# Changing a Nanobody Against Arsenate Reductase

The target is arsenate reductase from Lactococcus, and the binder is a nanobody.

Target sequence: MIRVYGEDKEKTLQKCVDWMCSHDLPFERVTKKNVNKEIVIDILKLTEGGFDDCVKNGYHAALNNCSFTEALNFIVKNPAILKEPIFFSETKLVVGFQIENLSVFLPRNQRGRGI

Starting nanobody, the first reference: EVQLVESGGGLVQAGDSLRLSCTASGRLSALADVAWFRQAPGKEREFVSVIQPLLGDTDYADSVRGRFSISADSAKNTVYLQMNSLKPEDTAVYYCAVAVPNPDYDYGDPSDYDHWGQGTQVTVSS

Structure prediction before any mutation:
């Protein structure tokens, strides 16, 4: 199941959502109120660069200079510091509005269908 | 491990202004919330104001909103409380407090704060 986090630039996000719907990709929305420790850990497990890949640039130094528990608690309390949007499944992560990157969620036989 | 020192208290008249400072010594996490509480004689400690210095987020008790302003100077490891239009009802010992991030904490609840200063007295006469 693909999960979609983000509320910024809803018109642009809607284009990504429309693309997913047109390619038969089911998804669930995650709101800021629903962000919890498990969701943040699920995202972090899919990153190569940890917080730097999923948190807005102004917060990287602070989060990397404290304990993991403090950083995790801070993100859960302040989910707006996460980059938006984040698309994630059990195995794949896409951060940002680039629709071309969403093709990683397609079954192998459907990749290249376009927008 | 962190020590908080309040200063700037004193005796003033109603309508005057005063600025309190809270300086942290030792290691203070950039992710911590910093708050002011106050305690009048015979009363419980009550929330006054809070700032998260990294986010710049602030909040105020209704009784001080529009009169008090909280700010931070991260270079000096200091948080300020600017108190304008002071009233006799503002007479209290003012405490600085620090809380580490906890998604379930209530910033208005003194029991959720990990470190406290010794307090500074503010007295507002009629």

All structures and binding effects described here are computed predictions, not laboratory measurements.

## Leu55Phe

Residue 55, counting straight along the nanobody chain, lies in CDR2. What happens when its leucine becomes phenylalanine?

The variant shows a large predicted loss, so the starting design stays the reference. There, Leu55 nestles against the target's Tyr59, Phe74 and Asn78. With Phe55 the model offers no pose reliable enough to read contacts from. A likely reason is that the bulkier aromatic ring fits poorly where a leucine sat snugly.

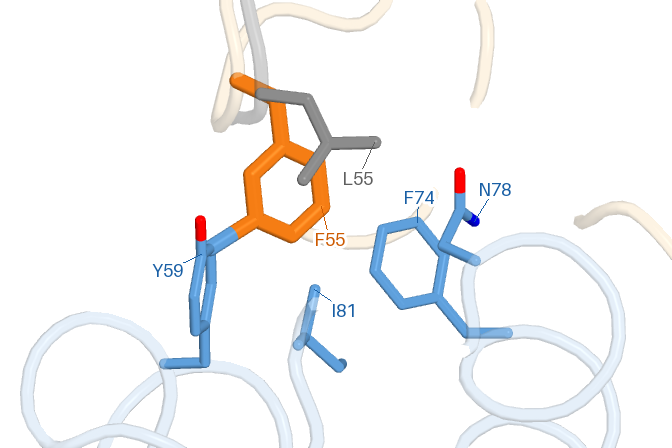
Close-up of Leu55Phe near the target's Tyr59, Phe74, Asn78 and Ile81, with the old side chain in gray, the new one in orange and the target's residues in blue. Each close-up shows one of several predicted models, with close polar atoms joined by dashes; the discussion ignores those that don't recur across predictions.

## Leu31Phe, Pro101Leu and Asn102Gln

Now three mutations arrive together: Leu31Phe in CDR1, with Pro101Leu and Asn102Gln in CDR3. How does the combination fare?

It brings a large predicted loss, and the reference is unchanged. In the reference, Leu31 is buried among the target's Ala62, Leu63, Cys66, Glu70 and Phe74. Pro101 rests on Asn73 and Phe74 and makes a backbone hydrogen bond to Asn73, while Asn102 only grazes Asn73 and Lys77. None of the three new residues has a dependable modelled position, so this variant cannot say which mutation does the harm.

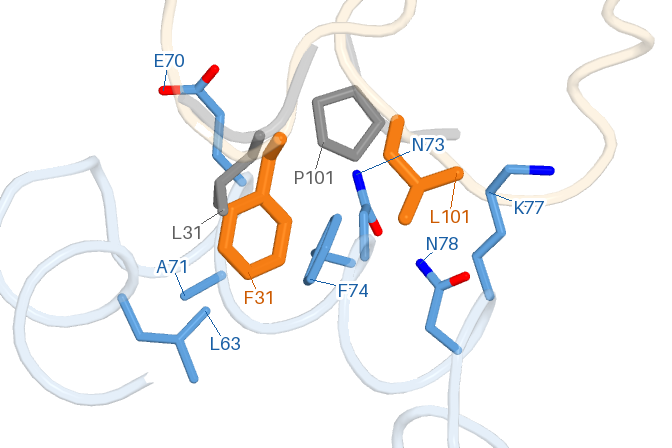
Close-up of Leu31Phe and Pro101Leu, laid onto the earlier design's pose, with target residues including Leu63, Glu70, Asn73 and Phe74.

## Leu31Trp, Asp33Ser and Pro101Leu

Suppose CDR1 takes Leu31Trp and Asp33Ser while CDR3 takes Pro101Leu. Does this set do any better?

No: the predicted loss is again large, and the reference stands. The contacts of Leu31 and Pro101 are those just described, and Asp33 makes only a marginal approach to the target's Lys77. The new side chains cannot be placed with confidence. Since Pro101Leu is present in both combinations, the effect of a large aromatic residue at position 31 remains unresolved.

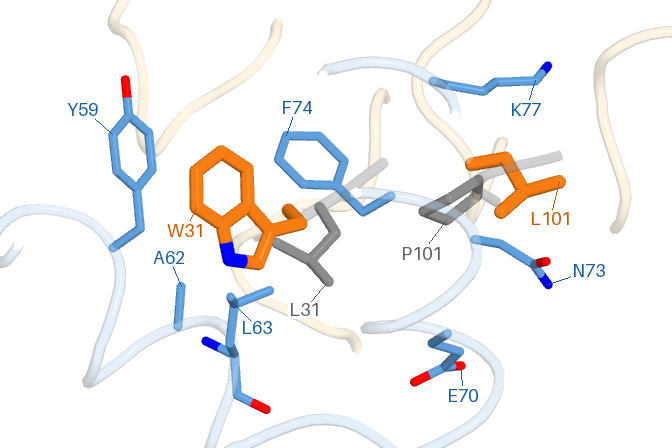
Close-up of Leu31Trp and Pro101Leu, with target residues including Ala62, Leu63, Glu70, Asn73 and Phe74.

## Leu31Tyr

What if Leu31 in CDR1 is the only residue to change, becoming tyrosine?

This single mutation carries a large predicted loss by itself, and the reference is kept. Leu31 touches five target residues, from Ala62 to Phe74, but no trustworthy pose emerges for Tyr31. The inference is that a larger ring bearing a polar hydroxyl suits this mostly greasy site less well than a compact leucine.

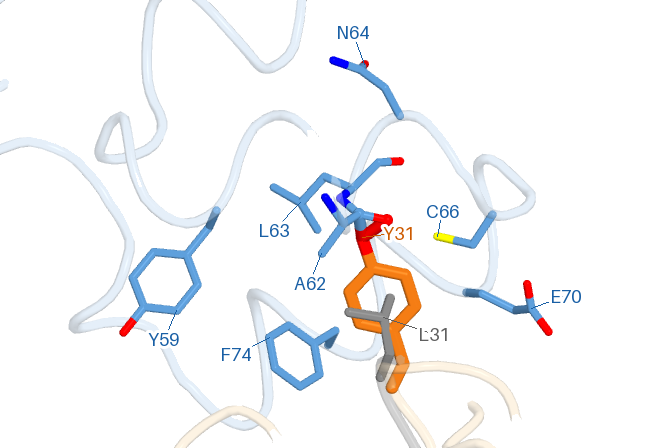
Close-up of Leu31Tyr, with target residues including Ala62, Leu63, Cys66, Glu70 and Phe74.

## Pro103Tyr

Pro103 sits in CDR3. What does replacing it with tyrosine do?

A plain predicted loss follows, smaller than those before it, and the reference remains. Pro103 lies against the target's Asn73 and Val76, whereas the placement of Tyr103 is too uncertain to interpret. Tyrosine is much bulkier than proline, which may be why it is less welcome here.

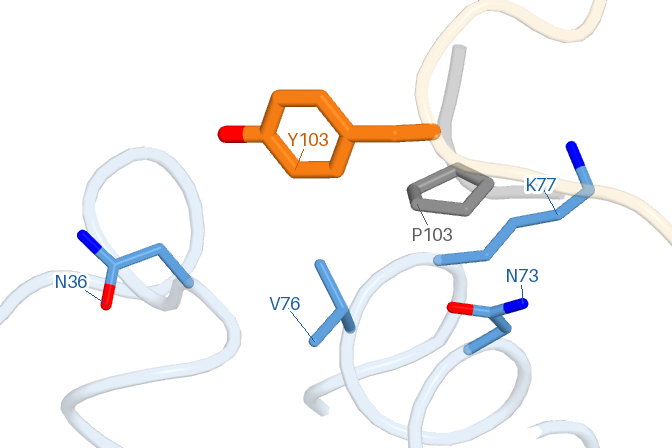
Close-up of Pro103Tyr, laid onto the earlier design's pose, with the target's Asn36, Asn73, Val76 and Lys77.

## Ala30Pro

Next to Leu31 in CDR1 is Ala30. What changes if it becomes proline?

There is a plain predicted gain, and the variant becomes the new reference. Ala30 had only a passing contact with the target's Ala62; Pro30 settles against both Ala62 and Cys66. In CDR2, Leu54 also picks up Ala62. Proline's larger nonpolar surface probably helps it cover this patch.

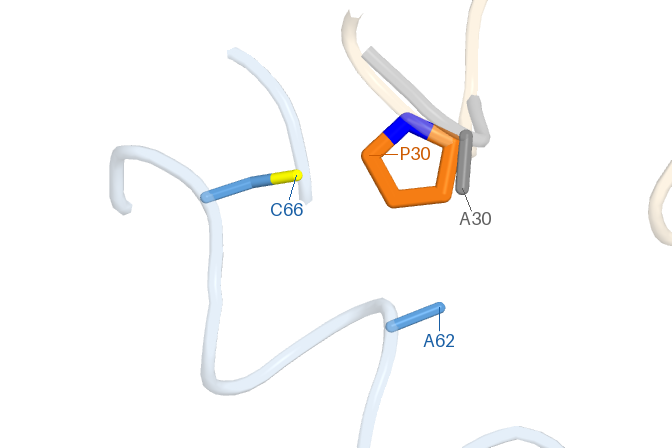
Close-up of Ala30Pro beside the target's Ala62 and Cys66.

## Gln52Met

Gln52, in CDR2, is polar. What is the effect of swapping it for the nonpolar methionine?

The prediction is a large loss, and the Pro30 design stays the reference. Gln52 lies against the target's Phe74, while Met52 has no pose that can be relied on. The contacts do not explain the result: methionine would ordinarily be expected to sit well beside an aromatic ring.

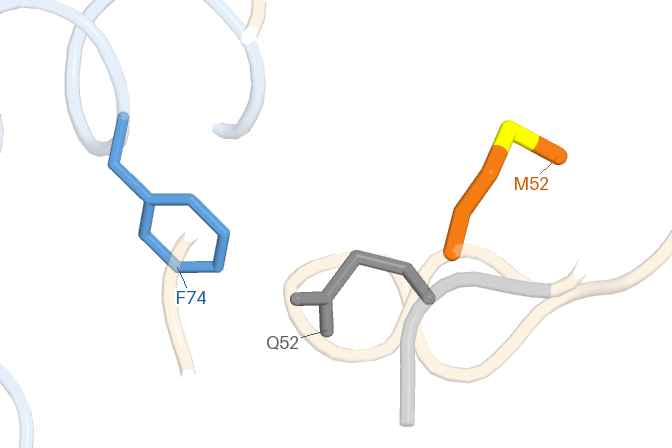
Close-up of Gln52Met, laid onto the earlier design's pose, with the target's Phe74.

## Leu55Lys

Position 55 in CDR2 comes up again, this time with lysine. Can a long, charged side chain serve there?

Apparently not, since the predicted loss is large and the reference holds. Leu55 still covers the target's Tyr59, Phe74 and Asn78, and the model cannot settle Lys55 in its place. Putting a positive charge where a nonpolar side chain met two aromatic residues is a plausible cause.

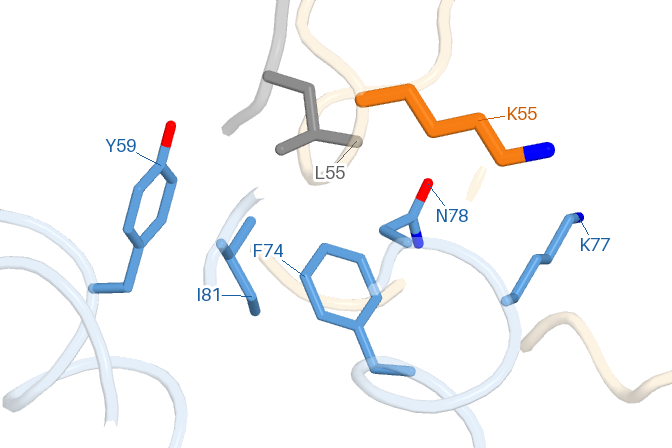
Close-up of Leu55Lys, laid onto the earlier design's pose, with target residues including Tyr59, Phe74 and Asn78.

## Val100Phe

Val100 belongs to CDR3. Does a much larger phenylalanine make a difference there?

The variant is predicted to bind about as well as the reference, which is therefore retained. Val100 has just a slight contact with the target's Glu70, and so does Phe100. The added bulk seems to find no new partner, in keeping with the flat result.

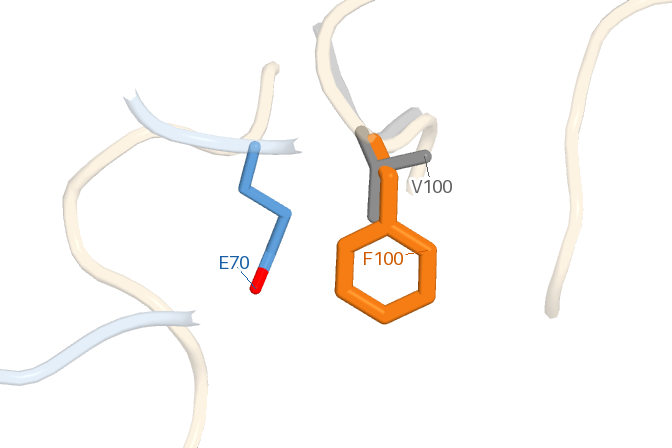
Close-up of Val100Phe near the target's Glu70.

## Leu31Gln

Returning to CDR1, what if Leu31 becomes glutamine, a polar residue without a ring?

The outcome is a large predicted loss, leaving the reference in place. Leu31 is enclosed by the target's Ala62, Leu63, Cys66, Glu70 and Phe74; for Gln31 the modelled position is not firm enough to compare. Placing a polar amide in largely nonpolar surroundings is the likely drawback.

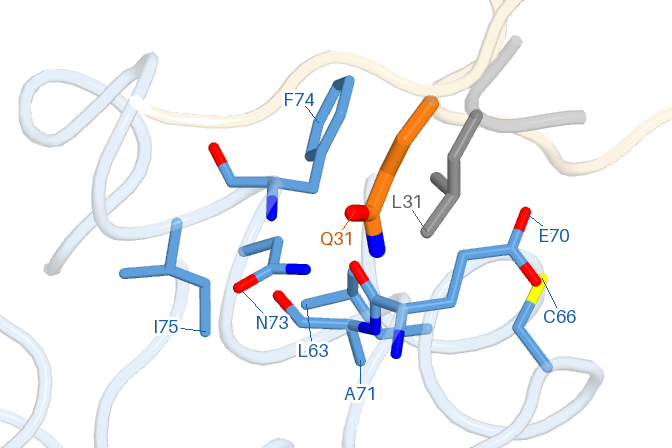
Close-up of Leu31Gln, laid onto the earlier design's pose, with target residues including Leu63, Cys66, Glu70 and Phe74.

## Asp109Leu

Asp109 is near the end of CDR3. What follows from trading its negative charge for a leucine?

A plain predicted gain follows, and this variant takes over as the reference. Neither Asp109 nor Leu109 has a lasting contact with the target. Around the target's Lys77, however, Pro103 and Tyr107 move into contact as Tyr105 gives up its own. An indirect effect on the loop is possible, but the contacts do not establish it.

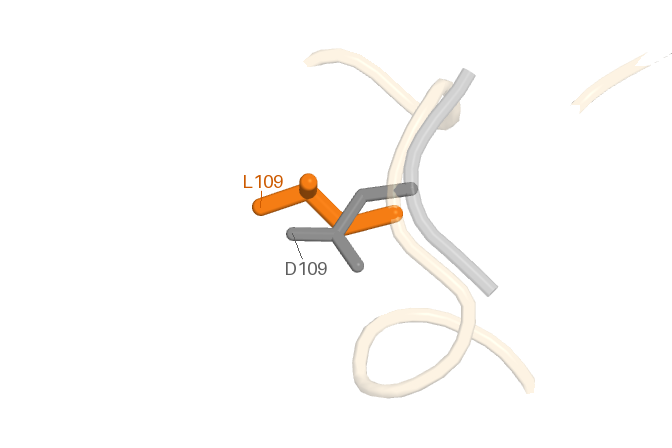
Close-up of Asp109Leu, where no target residue is close enough to be drawn.

## Leu54Val

Leu54 is in CDR2, and valine is just slightly smaller. How much does that trimming matter?

A great deal, by prediction: the loss is large, and the reference is not replaced. Val54 keeps all three of leucine's partners on the target, Tyr59, Ala62 and Phe74. Elsewhere, Pro30 loses Cys66 and Pro103 loses Lys77. The shorter side chain may fill the site less fully, though the contacts alone hardly account for so large an effect.

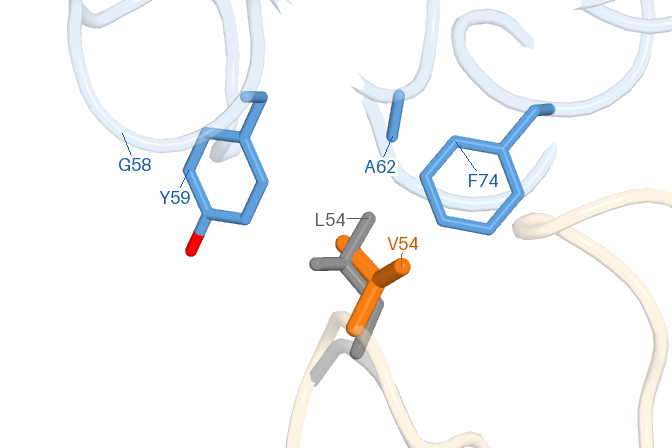
Close-up of Leu54Val, with the target's Gly58, Tyr59, Ala62 and Phe74.

## Val100Leu, Tyr105Ser and Gly108Arg

Three CDR3 mutations are combined: Val100Leu, Tyr105Ser and Gly108Arg. Where does this variant land?

It earns a plain predicted gain and becomes the reference. Val100 had no steady contact, but Leu100 lies against the target's Glu70. Tyr105 merely brushed Lys77, whereas Ser105 forms a backbone hydrogen bond to it. Position 108 has no steady contact before or after. In exchange, Pro101 loses Glu70 and Pro103 loses Lys77. The new contacts fit the gain, but the three mutations were never separated, so none can claim it.

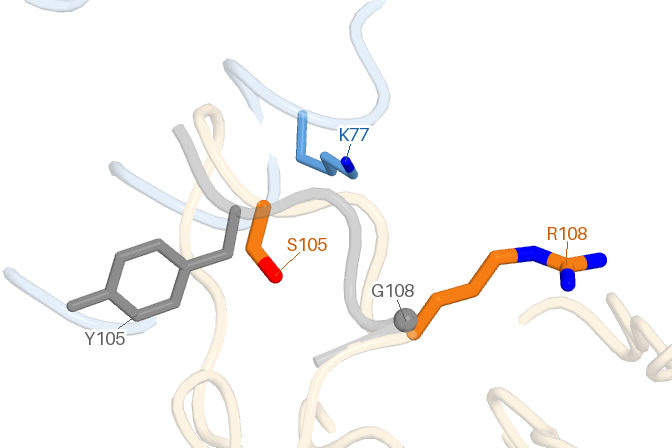
Close-up of Tyr105Ser and Gly108Arg near the target's Lys77.

## Asp106Glu

Asp106, also in CDR3, can be lengthened to glutamate without altering its charge. Does the extra reach count?

There is essentially no predicted change, and the reference stays. Both Asp106 and Glu106 make only a faint contact with the target's Lys77. Keeping the same charge and the same weak contact is consistent with that neutrality.

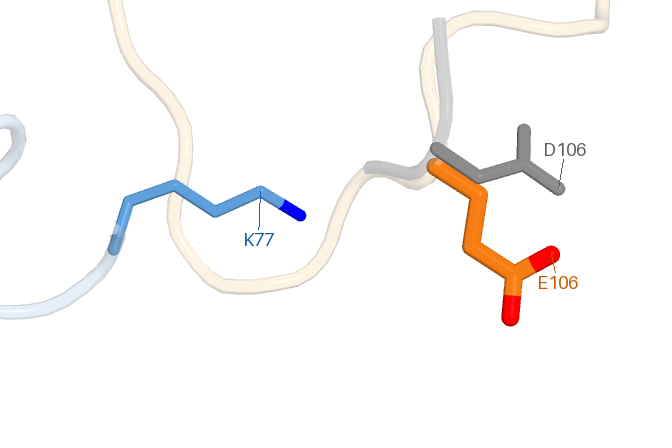
Close-up of Asp106Glu near the target's Lys77.

## Pro30Lys, Leu31Val and Leu100Glu

This variant joins Pro30Lys and Leu31Val in CDR1 to Leu100Glu in CDR3. What is the combined effect?

The result is a plain predicted loss, and the reference is unchanged. Lys30 retains only a trace of Pro30's contact with the target's Ala62 and loses Cys66. Val31 keeps Cys66 and Phe74 but gives up Ala62, Leu63, Glu70 and Ala71. Glu100 comes near Glu70, and Ser29 loses its hydrogen bond to that same residue. Repulsion between like charges may contribute, but the shares of the three mutations cannot be told apart.

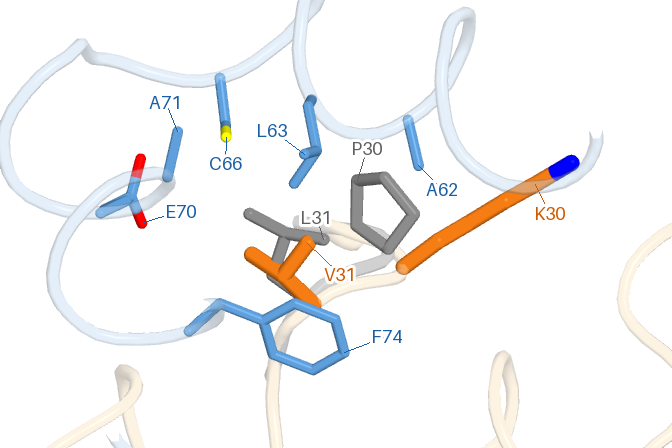
Close-up of Pro30Lys and Leu31Val, with target residues including Ala62, Leu63, Cys66, Glu70 and Phe74.

## Pro101Ser

Pro101 in CDR3 has so far changed only in company. What does serine do there alone?

It causes a plain predicted loss, so the reference is kept. Ser101 still lies against the target's Asn73 and Phe74, but the backbone hydrogen bond to Asn73 disappears, and Pro30 loses Cys66. Serine's smaller, more polar side chain is probably a weaker match for Phe74.

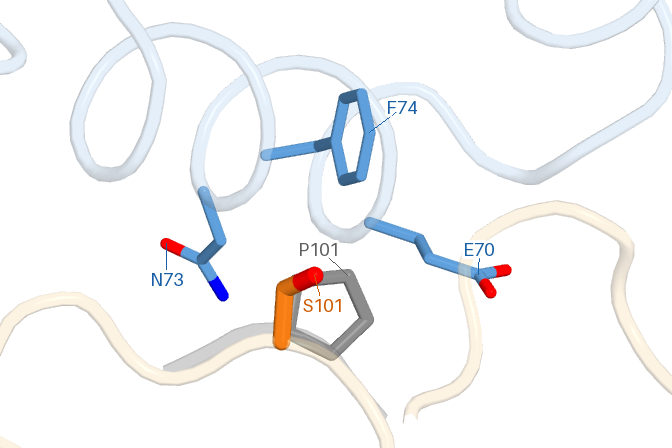
Close-up of Pro101Ser, with the target's Glu70, Asn73 and Phe74.

## Leu31Pro

Proline proved useful at position 30. Does it work next door, in place of Leu31?

It does not: the predicted loss is large, and the reference remains. Leu31 now meets the target's Ala62, Leu63, Cys66, Glu70, Ala71 and Phe74, while Pro31 yields no pose worth interpreting. Proline is nonpolar too, so the likelier problem is its compact ring, which cannot reach as leucine does.

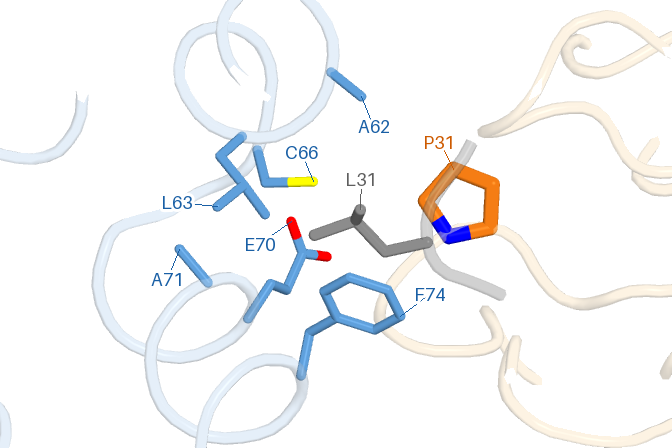
Close-up of Leu31Pro, with target residues including Ala62, Leu63, Cys66, Glu70 and Phe74.

## Leu31Gly

Finally, what remains if Leu31 becomes glycine and the side chain is removed altogether?

A large predicted loss results, and the reference survives. Gly31 has only a faint touch on the target's Phe74 in place of leucine's six contacts. Arg27 gains contact with Asn65, but Pro30 loses Cys66. The missing nonpolar side chain is the natural explanation.

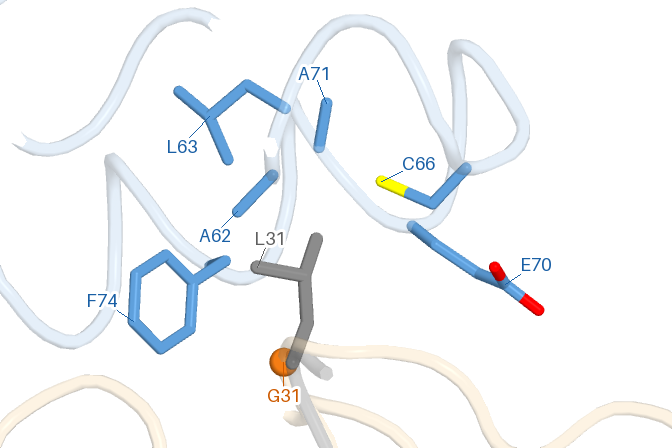
Close-up of Leu31Gly, with target residues including Ala62, Leu63, Cys66, Glu70 and Phe74.

## The final design

The best design overall is the last reference, carrying Ala30Pro, Val100Leu, Tyr105Ser, Gly108Arg and Asp109Leu. It shows a large predicted gain over the start, with moderate confidence in its modelled interface.

Final nanobody: EVQLVESGGGLVQAGDSLRLSCTASGRLSPLADVAWFRQAPGKEREFVSVIQPLLGDTDYADSVRGRFSISADSAKNTVYLQMNSLKPEDTAVYYCAVALPNPDSDYRLPSDYDHWGQGTQVTVSS

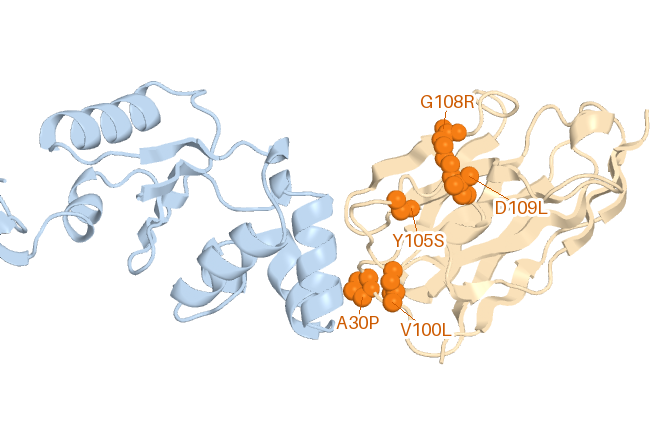
The whole final complex, with the target in pale blue, the nanobody in pale orange and the side chains that differ from the start as orange spheres.

## What this target wants from a binder

The predictions favor a nonpolar core built around the target's Phe74. Leucine at position 31 is its anchor: tyrosine, glutamine, proline and glycine each bring a large predicted loss alone, and phenylalanine, tryptophan and valine appear only in losing combinations. Leucine is also favored at 55, over phenylalanine and lysine, and at 54, where even valine falls short. Gln52 is best left alone, though its contacts do not say why.

Around this core, proline suits position 30, where it covers Ala62 and Cys66. Proline is also preferred over serine at 101, where the backbone bond to Asn73 is worth keeping, and over tyrosine at 103. Near Glu70, Ser29 offers a hydrogen bond. Leucine at 100 and serine at 105 belong to a successful combination, so their separate value is unproven. Leucine at 109 helps by prediction without touching the target.

What to avoid is bulk, charge or polarity forced into the leucine sites, and shortening those side chains. A negative charge facing Glu70 also looks unwise, though it was tried only alongside other mutations.